# Fitting a small helical binder to a universal stress protein

A tyrosine on one of the target's helices sits in the middle of this binding site, with a stretch of alanines and leucine on one side and loops bearing polar and hydrophobic residues on the other. The target is a UspA-like universal stress protein from Halobacteria, and the binder is a 77-residue minibinder.

Target sequence: MYQRILLPTDGSESAHAALDHALDIARQYDAELHVLHVVSAAYAEGGPGHATAVEALEEHGEETFERIRERTEALDVETACEQRHGEPHAVIVEYADDADCDLTVMGTHGRTGLQRYLLGSVTEKVVRTSDVPVLTVRHGGSGE

Starting binder: SEEEEEAEEELIELIELMAELEEEFKSGKISKNDAIAILVQIFDPGAAIMKKLPRDNPYVNLFHKKHLKLLLFIMSQ

Co-folded model of the target and the binder:
Amino acid sequence: MYQRILLPTDGSESAHAALDHALDIARQYDAELHVLHVVSAAYAEGGPGHATAVEALEEHGEETFERIRERTEALDVETACEQRHGEPHAVIVEYADDADCDLTVMGTHGRTGLQRYLLGSVTEKVVRTSDVPVLTVRHGGSGE
Amino acid sequence: SEEEEEAEEELIELIELMAELEEEFKSGKISKNDAIAILVQIFDPGAAIMKKLPRDNPYVNLFHKKHLKLLLFIMSQ
């Protein structure tokens, strides 16, 4: 049923919880996993230090890809890791079309103390605008 | 102007939120990877607010400095 599965990630615990589900589906359908990290274009409009922030976030994305590749190689799941820049929800929807992904698997943000002040959810926007099914995975990371 | 004062107040709230994030990260209440994700989430609304202000506004400068310093601090841990 699925041939190419998109897993957008920001490196968070909820994004990593979604990886478990994406890998299970990819193995069941012998599908290719596409891991996407988006660096927000808002940083490109920043002041003098923004190039340093972009480099730090790109490095963070590569560290995230390394952790994911350890899992995907151990499970023999064909995987592509891609980093792009732009408006996160738009890039995610565009990538799914560009790479012919037929499922998007995303983590949801839990209600943590600090996050309750900020969220316009990238996940919510993707669900609203995606042309392919979106599987949302809730991470039970609130713990305490 | 009134619009600029409102934008400055909103930006100050985000600056205070970054200080709270730093405290929670240092105390171990938030993991490194979650702290980075939250800090990135703070930047997008901050960028939208800053568009309502002159580039040389002192709170615009403060937001950029604090955001970058905190990002690099968290990354180094």

All structures and binding outcomes here were computed, and none was measured.

At the start, the binder's helices 2 and 3 gathered around that tyrosine, the target's Y43, while helix 1 rested against the target's L114 and Y117. Each variant was made from the best design so far, called the baseline, and compared with it. Substitutions always refer to the binder.

## 1. N33->G, F43->M, D44->E

The modelled interaction got stronger, and this variant became the baseline. In helix 2, M43 kept the phenylalanine's contact with target A42 and Y43, while G33 only grazed the target, as asparagine had. E44 gave up a hydrogen bond to target S40 and approached the like-charged E87. These contacts offer no clear reason for the gain.

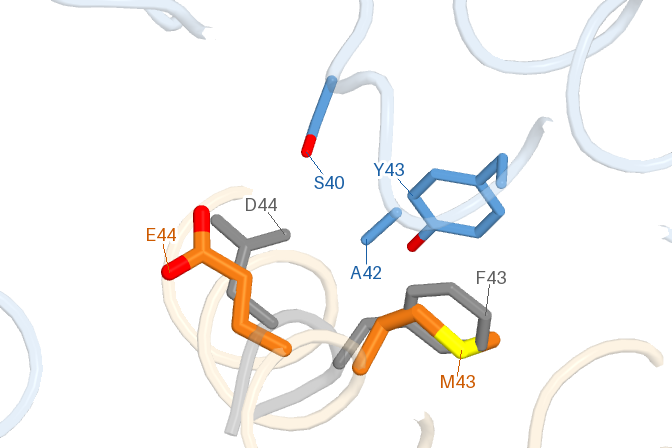
F43->M and D44->E beside target S40, A42 and Y43, with old side chains in gray, new ones in orange and target residues in blue. The close-ups each come from a single predicted structure, whose polar contacts are dashed; the description keeps to bonds found in a majority of the models.

## 2. E20->W, L68->V

Predicted affinity held about level, so the baseline stayed. W20 in helix 1 lost the glutamate's contact with target L114. The shorter V68 in helix 3 still reached target G49 and T52, but not A53. Those contacts seemed dispensable at this stage.

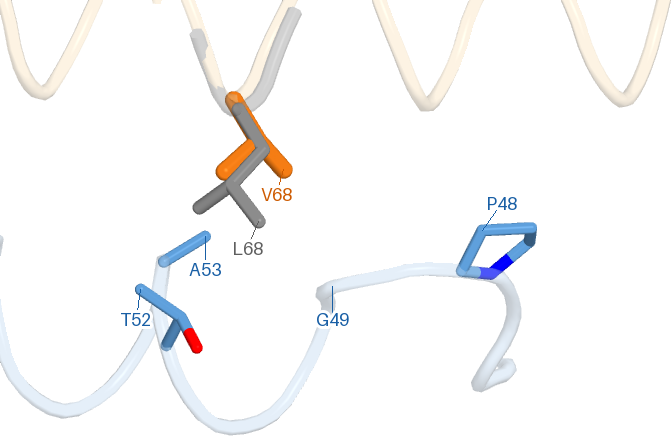
L68->V near target P48, G49, T52 and A53.

## 3. S31->A, L72->T

The modelled interaction was essentially unchanged, and neither substitution was kept. Alanine removed the hydrogen bond from the binder's loop to target E13, and T72 only brushed target T52, where leucine had rested. Apparently neither contact carried much weight.

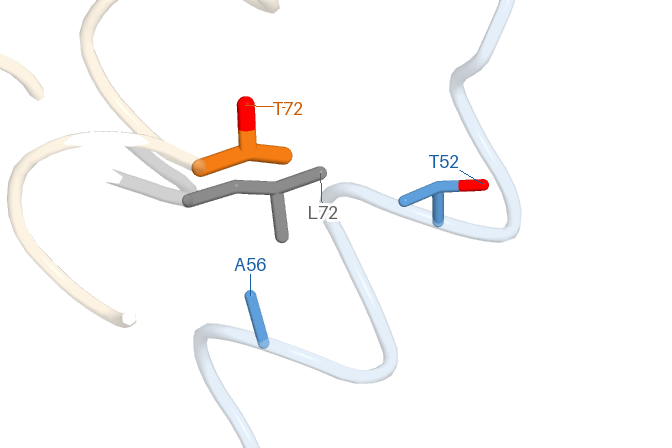
L72->T near target T52 and A56.

## 4. E24->D, A37->S

Predicted affinity increased, and both substitutions joined the baseline. E24 had lain against target L114, whereas D24 formed a salt bridge with target R116 and a hydrogen bond to Y117. The binder's E20 also paired with R116, and both E20 and L21 gained backbone hydrogen bonds with Y117. In helix 2, serine turned alanine's simple contact with target D10 into a hydrogen bond. Better pairing of polar groups at either site could explain the gain.

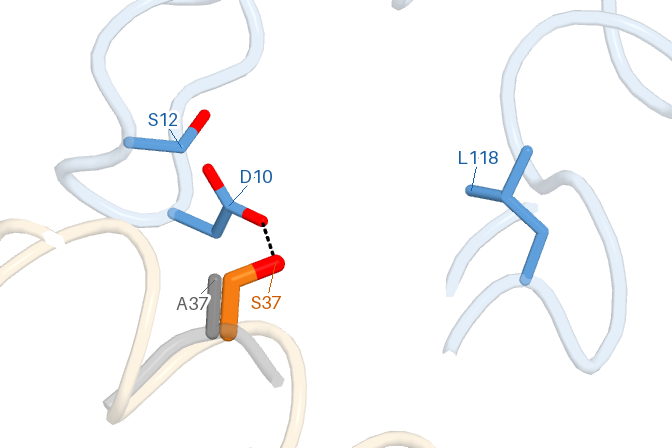
A37->S near target D10, S12 and L118.

## 5. L17->F, D34->H, H64->D

The modelled interaction became much weaker. F17 kept target Y117 but lost L119, and helix 1 lost its backbone hydrogen bonds with Y117. H34 left the backbone of target E13 for H109 and L114, while D64 traded packing along target G46 to P48 for a hydrogen bond to G47's backbone. The new bonds apparently did not make up for the losses, and the variant was dropped.

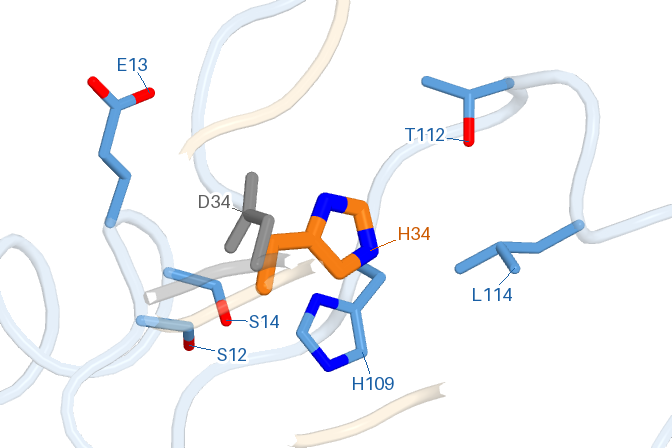
D34->H among target S12, E13, S14, H109, T112 and L114.

## 6. P45->K, H67->N

Predicted affinity increased, making this the baseline. N67 in helix 3 preserved histidine's hydrogen bond and packing with target Y43. K45 had no lasting target contact, where proline had grazed L119. Next door, the binder's E44 moved away from target E87 to hydrogen-bond with S40 and rest on A42. Removing a proline may have relaxed helix 2, though neither substitution was tested alone.

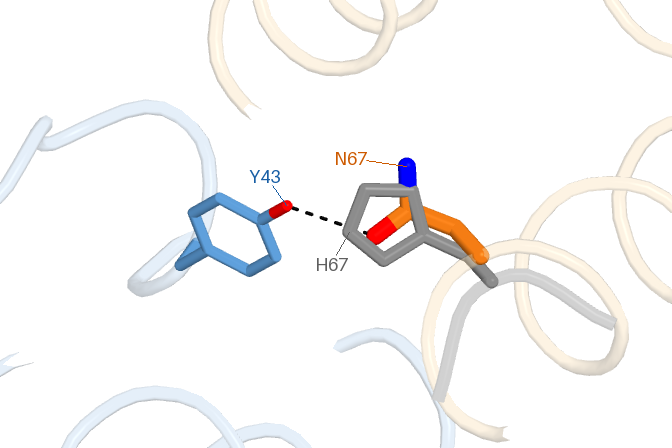
H67->N beside target Y43.

## 7. E20->F, I42->A, E44->Y

The modelled interaction got weaker, so the baseline stood. F20 lost the salt bridge to target R116 and the backbone bond with Y117. Alanine at 42 no longer reached target L119, and Y44 touched target S40 without glutamate's hydrogen bond. Any of these losses could have contributed.

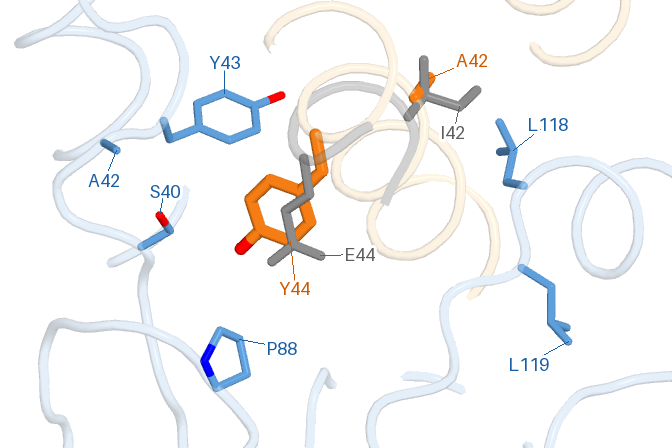
E44->Y and I42->A near target S40, A42, Y43, P88, L118 and L119.

## 8. I38->W, M43->W, L72->Q

Predicted affinity decreased sharply, and the variant was discarded. W38 lay against target L114 and Q115 instead of Y117, and helix 1 lost its backbone bonds with Y117. W43 extended methionine's reach to target G46 and H50 and bonded to the backbone of A42, while Q72 largely withdrew from target T52. The bulky rings found new partners, but perhaps at the expense of the fit around Y117.

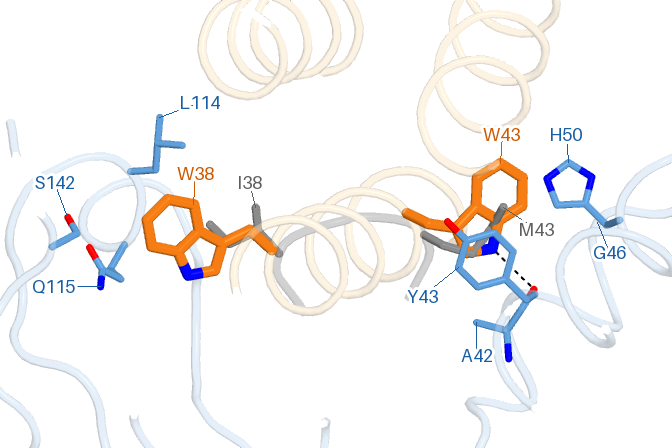
M43->W and I38->W near target A42, Y43, G46, H50, L114 and Q115.

## 9. L17->W, I36->N, L71->V

This variant weakened the modelled interaction greatly and was set aside. In helix 3, L71 had covered target A53, A56 and L57, but valine reached only L57. N36 gave up isoleucine's packing against target H60. W17 exchanged target L119 for L118, and the binder's E20 lost its links to R116 and Y117. Poorer fit at either end of the site is a plausible cause.

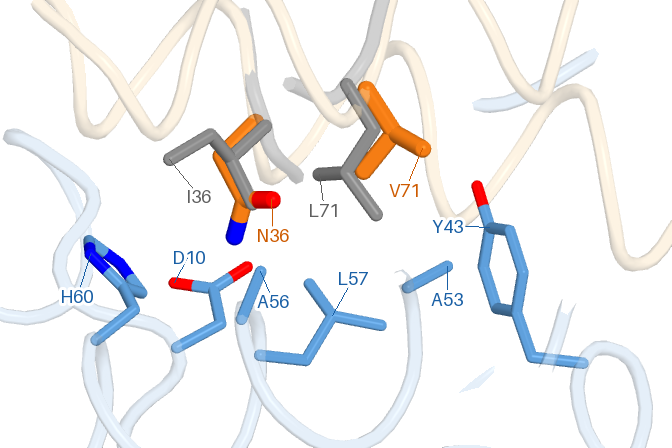
L71->V and I36->N near target D10, Y43, A53, A56, L57 and H60.

## 10. R55->K, L71->F

Predicted affinity fell a long way, leaving the baseline in place. Binder position 55, in a loop, had no lasting target contact with either side chain. F71 touched the same target A53, A56 and L57 as leucine, although the binder's K32 lost a salt bridge to target E63. The ring may fit this patch poorly, but the contacts do not explain so large a drop.

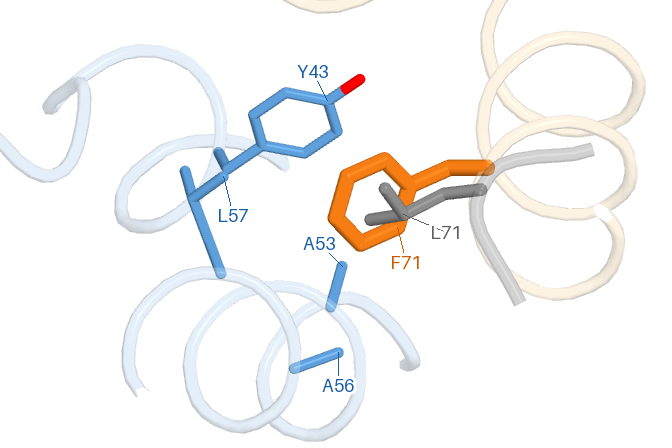
L71->F against target Y43, A53, A56 and L57.

## 11. D34->E, A47->K, H64->M

The modelled interaction weakened, and nothing was carried forward. The longer E34 kept its bond to target E13's backbone and added bonds to S14 and H109. K47 formed a salt bridge with target E45, which alanine could not, and M64 shifted from target G47 to H50. Elsewhere, the binder's K32 lost target E63 and its L71 lost A56, which may have offset the added polar contacts.

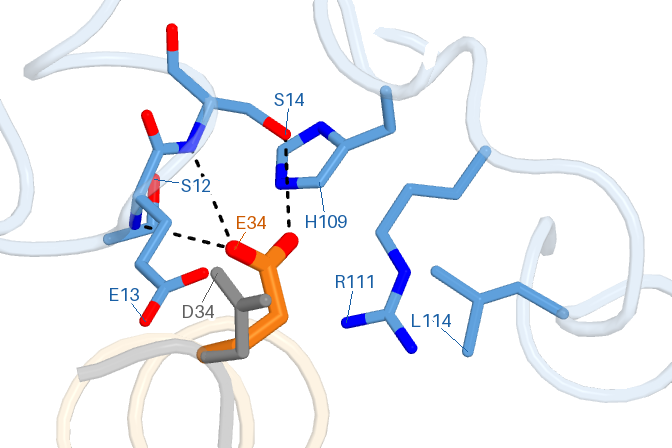
D34->E near target S12, E13, S14, H109, R111 and L114.

## 12. K51->S, L71->D

Predicted affinity decreased steeply, so the baseline remained. Position 51 in helix 2 stayed clear of the target. D71 abandoned target A53, A56 and L57 to hydrogen-bond with Y43, and helix 1 lost its backbone bonds with target Y117. Putting a charge where leucine had covered a hydrophobic patch was the likelier cause.

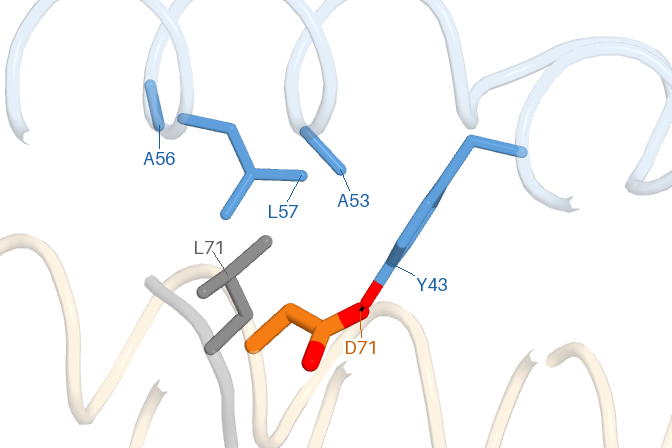
L71->D near target Y43, A53, A56 and L57.

## 13. E20->D, G33->I

The modelled interaction was far weaker, and the pair was not kept. The shorter D20 held the backbone bond with target Y117 but lost the salt bridge to R116. Glycine at 33 had skimmed target D10, G11, S12 and H60. Isoleucine pressed against H60, and the whole binder shifted, suggesting there was little room for a branched side chain.

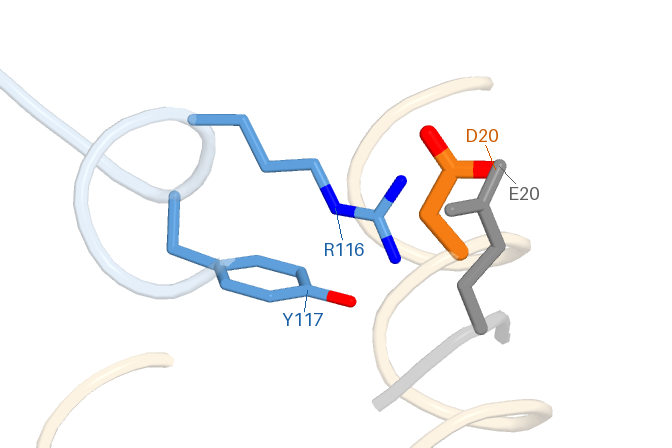
E20->D beside target R116 and Y117.

## 14. I36->L, V40->F

A large decrease in predicted affinity left the baseline unchanged. L36 met target H60 as isoleucine had, and F40 added H60 to valine's partners, Y43 and L57. The binder's E44 meanwhile lost its packing on target S40 and A42. The larger ring may have crowded helix 2, though the change at 36 could also have mattered.

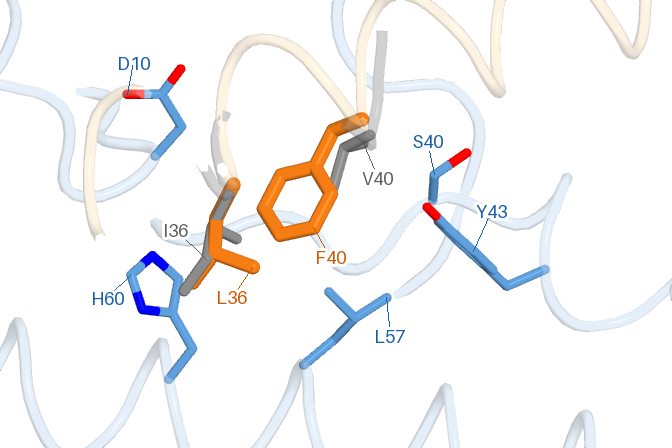
V40->F and I36->L near target D10, S40, Y43, L57 and H60.

## 15. E20->N, I38->L, L39->M

The modelled interaction got weaker, and the variant was dropped. Neutral N20 lost both target R116 and Y117. L38 no longer lay against Y117, while M39 remained as marginal to target Y43 as leucine had been. A looser hold on the R116 and Y117 region probably contributed.

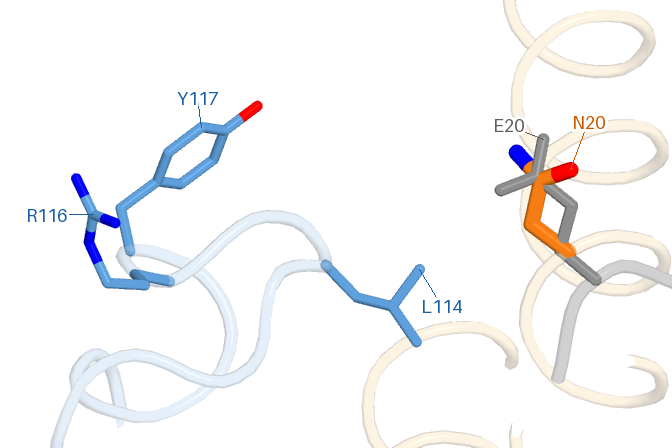
E20->N near target L114, R116 and Y117.

## 16. E20->Y, L21->R, K32->P

Predicted affinity decreased substantially, and the baseline stood. None of the new residues held on to the target. Y20 lost target R116 and Y117, R21 lost Y117, and P32 lost the salt bridge to target E63. The binder's L17 and D24 also shed contacts, suggesting that helix 1 had largely let go.

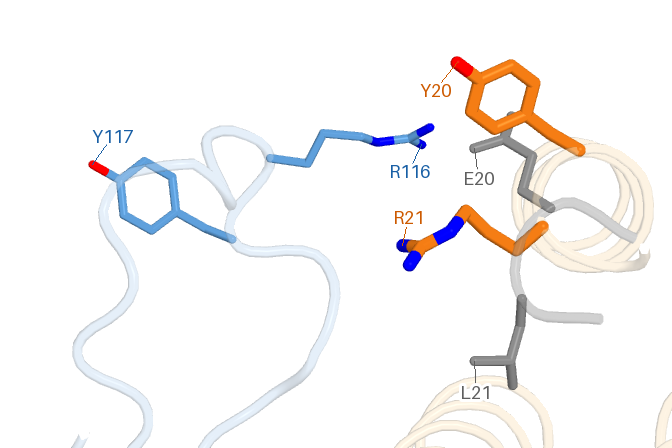
L21->R and E20->Y near target R116 and Y117.

## 17. L17->F, E44->L, K51->Y

The modelled interaction weakened greatly, and these substitutions were discarded. F17 lost target Y117 and L119, and the binder's E20 and L21 lost their polar links to that region. L44, whose side chain cannot hydrogen-bond, left target S40 and A42 for P88. Y51 stayed off the target, like lysine. As in variants 5 and 9, an aromatic residue at 17 accompanied a loosened helix 1.

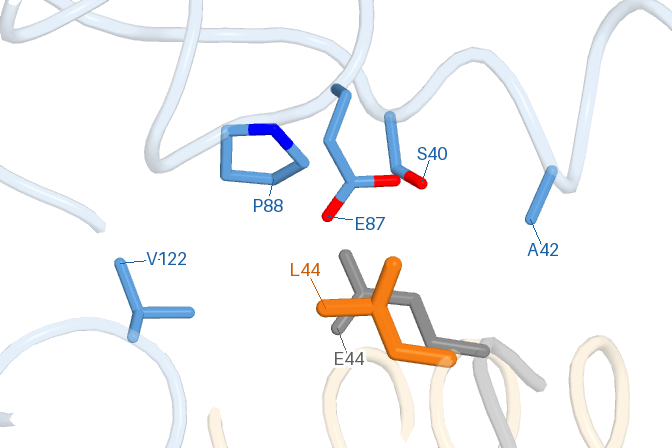
E44->L near target S40, A42, E87, P88 and V122.

## 18. E20->M, L71->H

Predicted affinity dropped sharply, so neither change was kept. M20 rested against target R116 and kept the backbone bond with Y117, but could not form a salt bridge. H71 left target A53 and A56 and hydrogen-bonded to Y43, while the binder's N67 lost that tyrosine. Histidine seems to have displaced an existing partner while covering less of the hydrophobic patch.

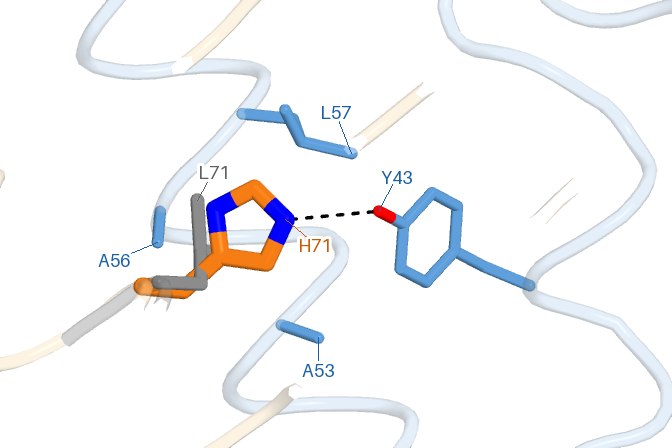
L71->H near target Y43, A53, A56 and L57.

## 19. A47->R, M75->S

The modelled interaction stayed about the same, and the baseline was retained. Alanine at 47 had only grazed target A42, whereas arginine packed against it and formed salt bridges with target E45 and E87. S75 gave up most of methionine's contact with target A56, E59 and H60. A gain and a loss may have cancelled, or both may have mattered little.

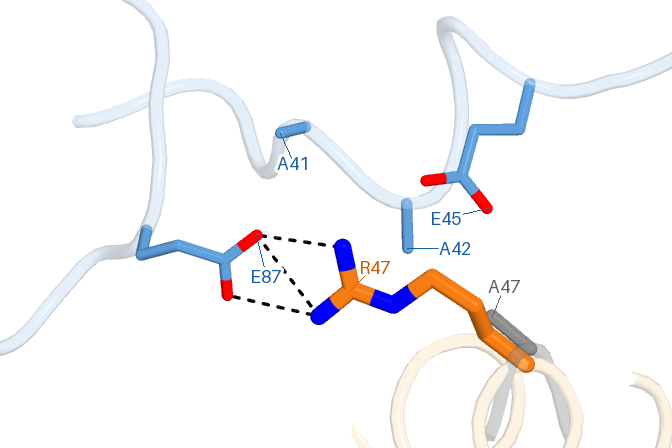
A47->R near target A41, A42, E45 and E87.

## The resulting design

Variant 6 was the best overall, carrying N33->G, F43->M, D44->E, E24->D, A37->S, P45->K and H67->N. Its predicted affinity was far higher than the starting design's, and its interface was modelled with confidence.

Final binder: SEEEEEAEEELIELIELMAELEEDFKSGKISKGDAISILVQIMEKGAAIMKKLPRDNPYVNLFHKKNLKLLLFIMSQ

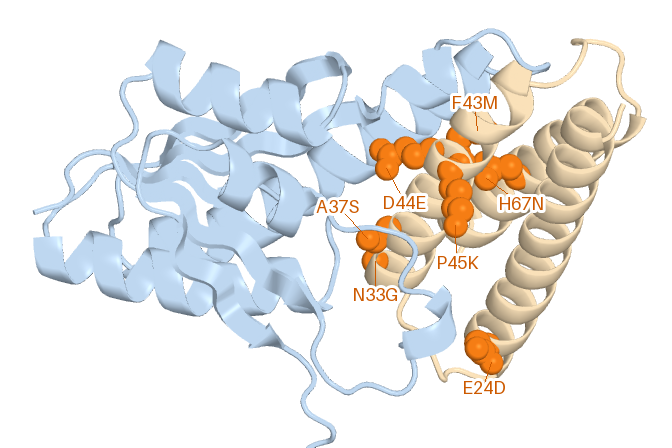
The final complex, with the target in pale blue, the binder in pale orange and side chains that differ from the start as orange spheres.

## What this target wants

Every variant combined substitutions, so these preferences are inferences. The predictions favor leucine at binder position 71, covering target A53, A56 and L57. Variants with valine, phenylalanine, aspartate or histidine there all fared far worse. Around target Y43, they favor moderately sized hydrophobic residues, V40 and M43, with N67 supplying a hydrogen bond.

At target R116 and Y117, the predictions favor the binder's acidic E20 and D24, supported by aliphatic L17, L21 and I38. Once E20 had paired with R116, every variant replacing it lowered predicted affinity. Along helix 2, they favor a tiny G33, I36 against target H60, and hydrogen bonds from D34, S37 and E44 to target E13's backbone, D10 and S40, respectively.

Binder positions 31, 68, 72 and 75 appeared to tolerate smaller residues. The predictions argue against aromatic bulk at 17, 38 and 40, and against new polar contacts that come at the cost of existing hydrophobic packing.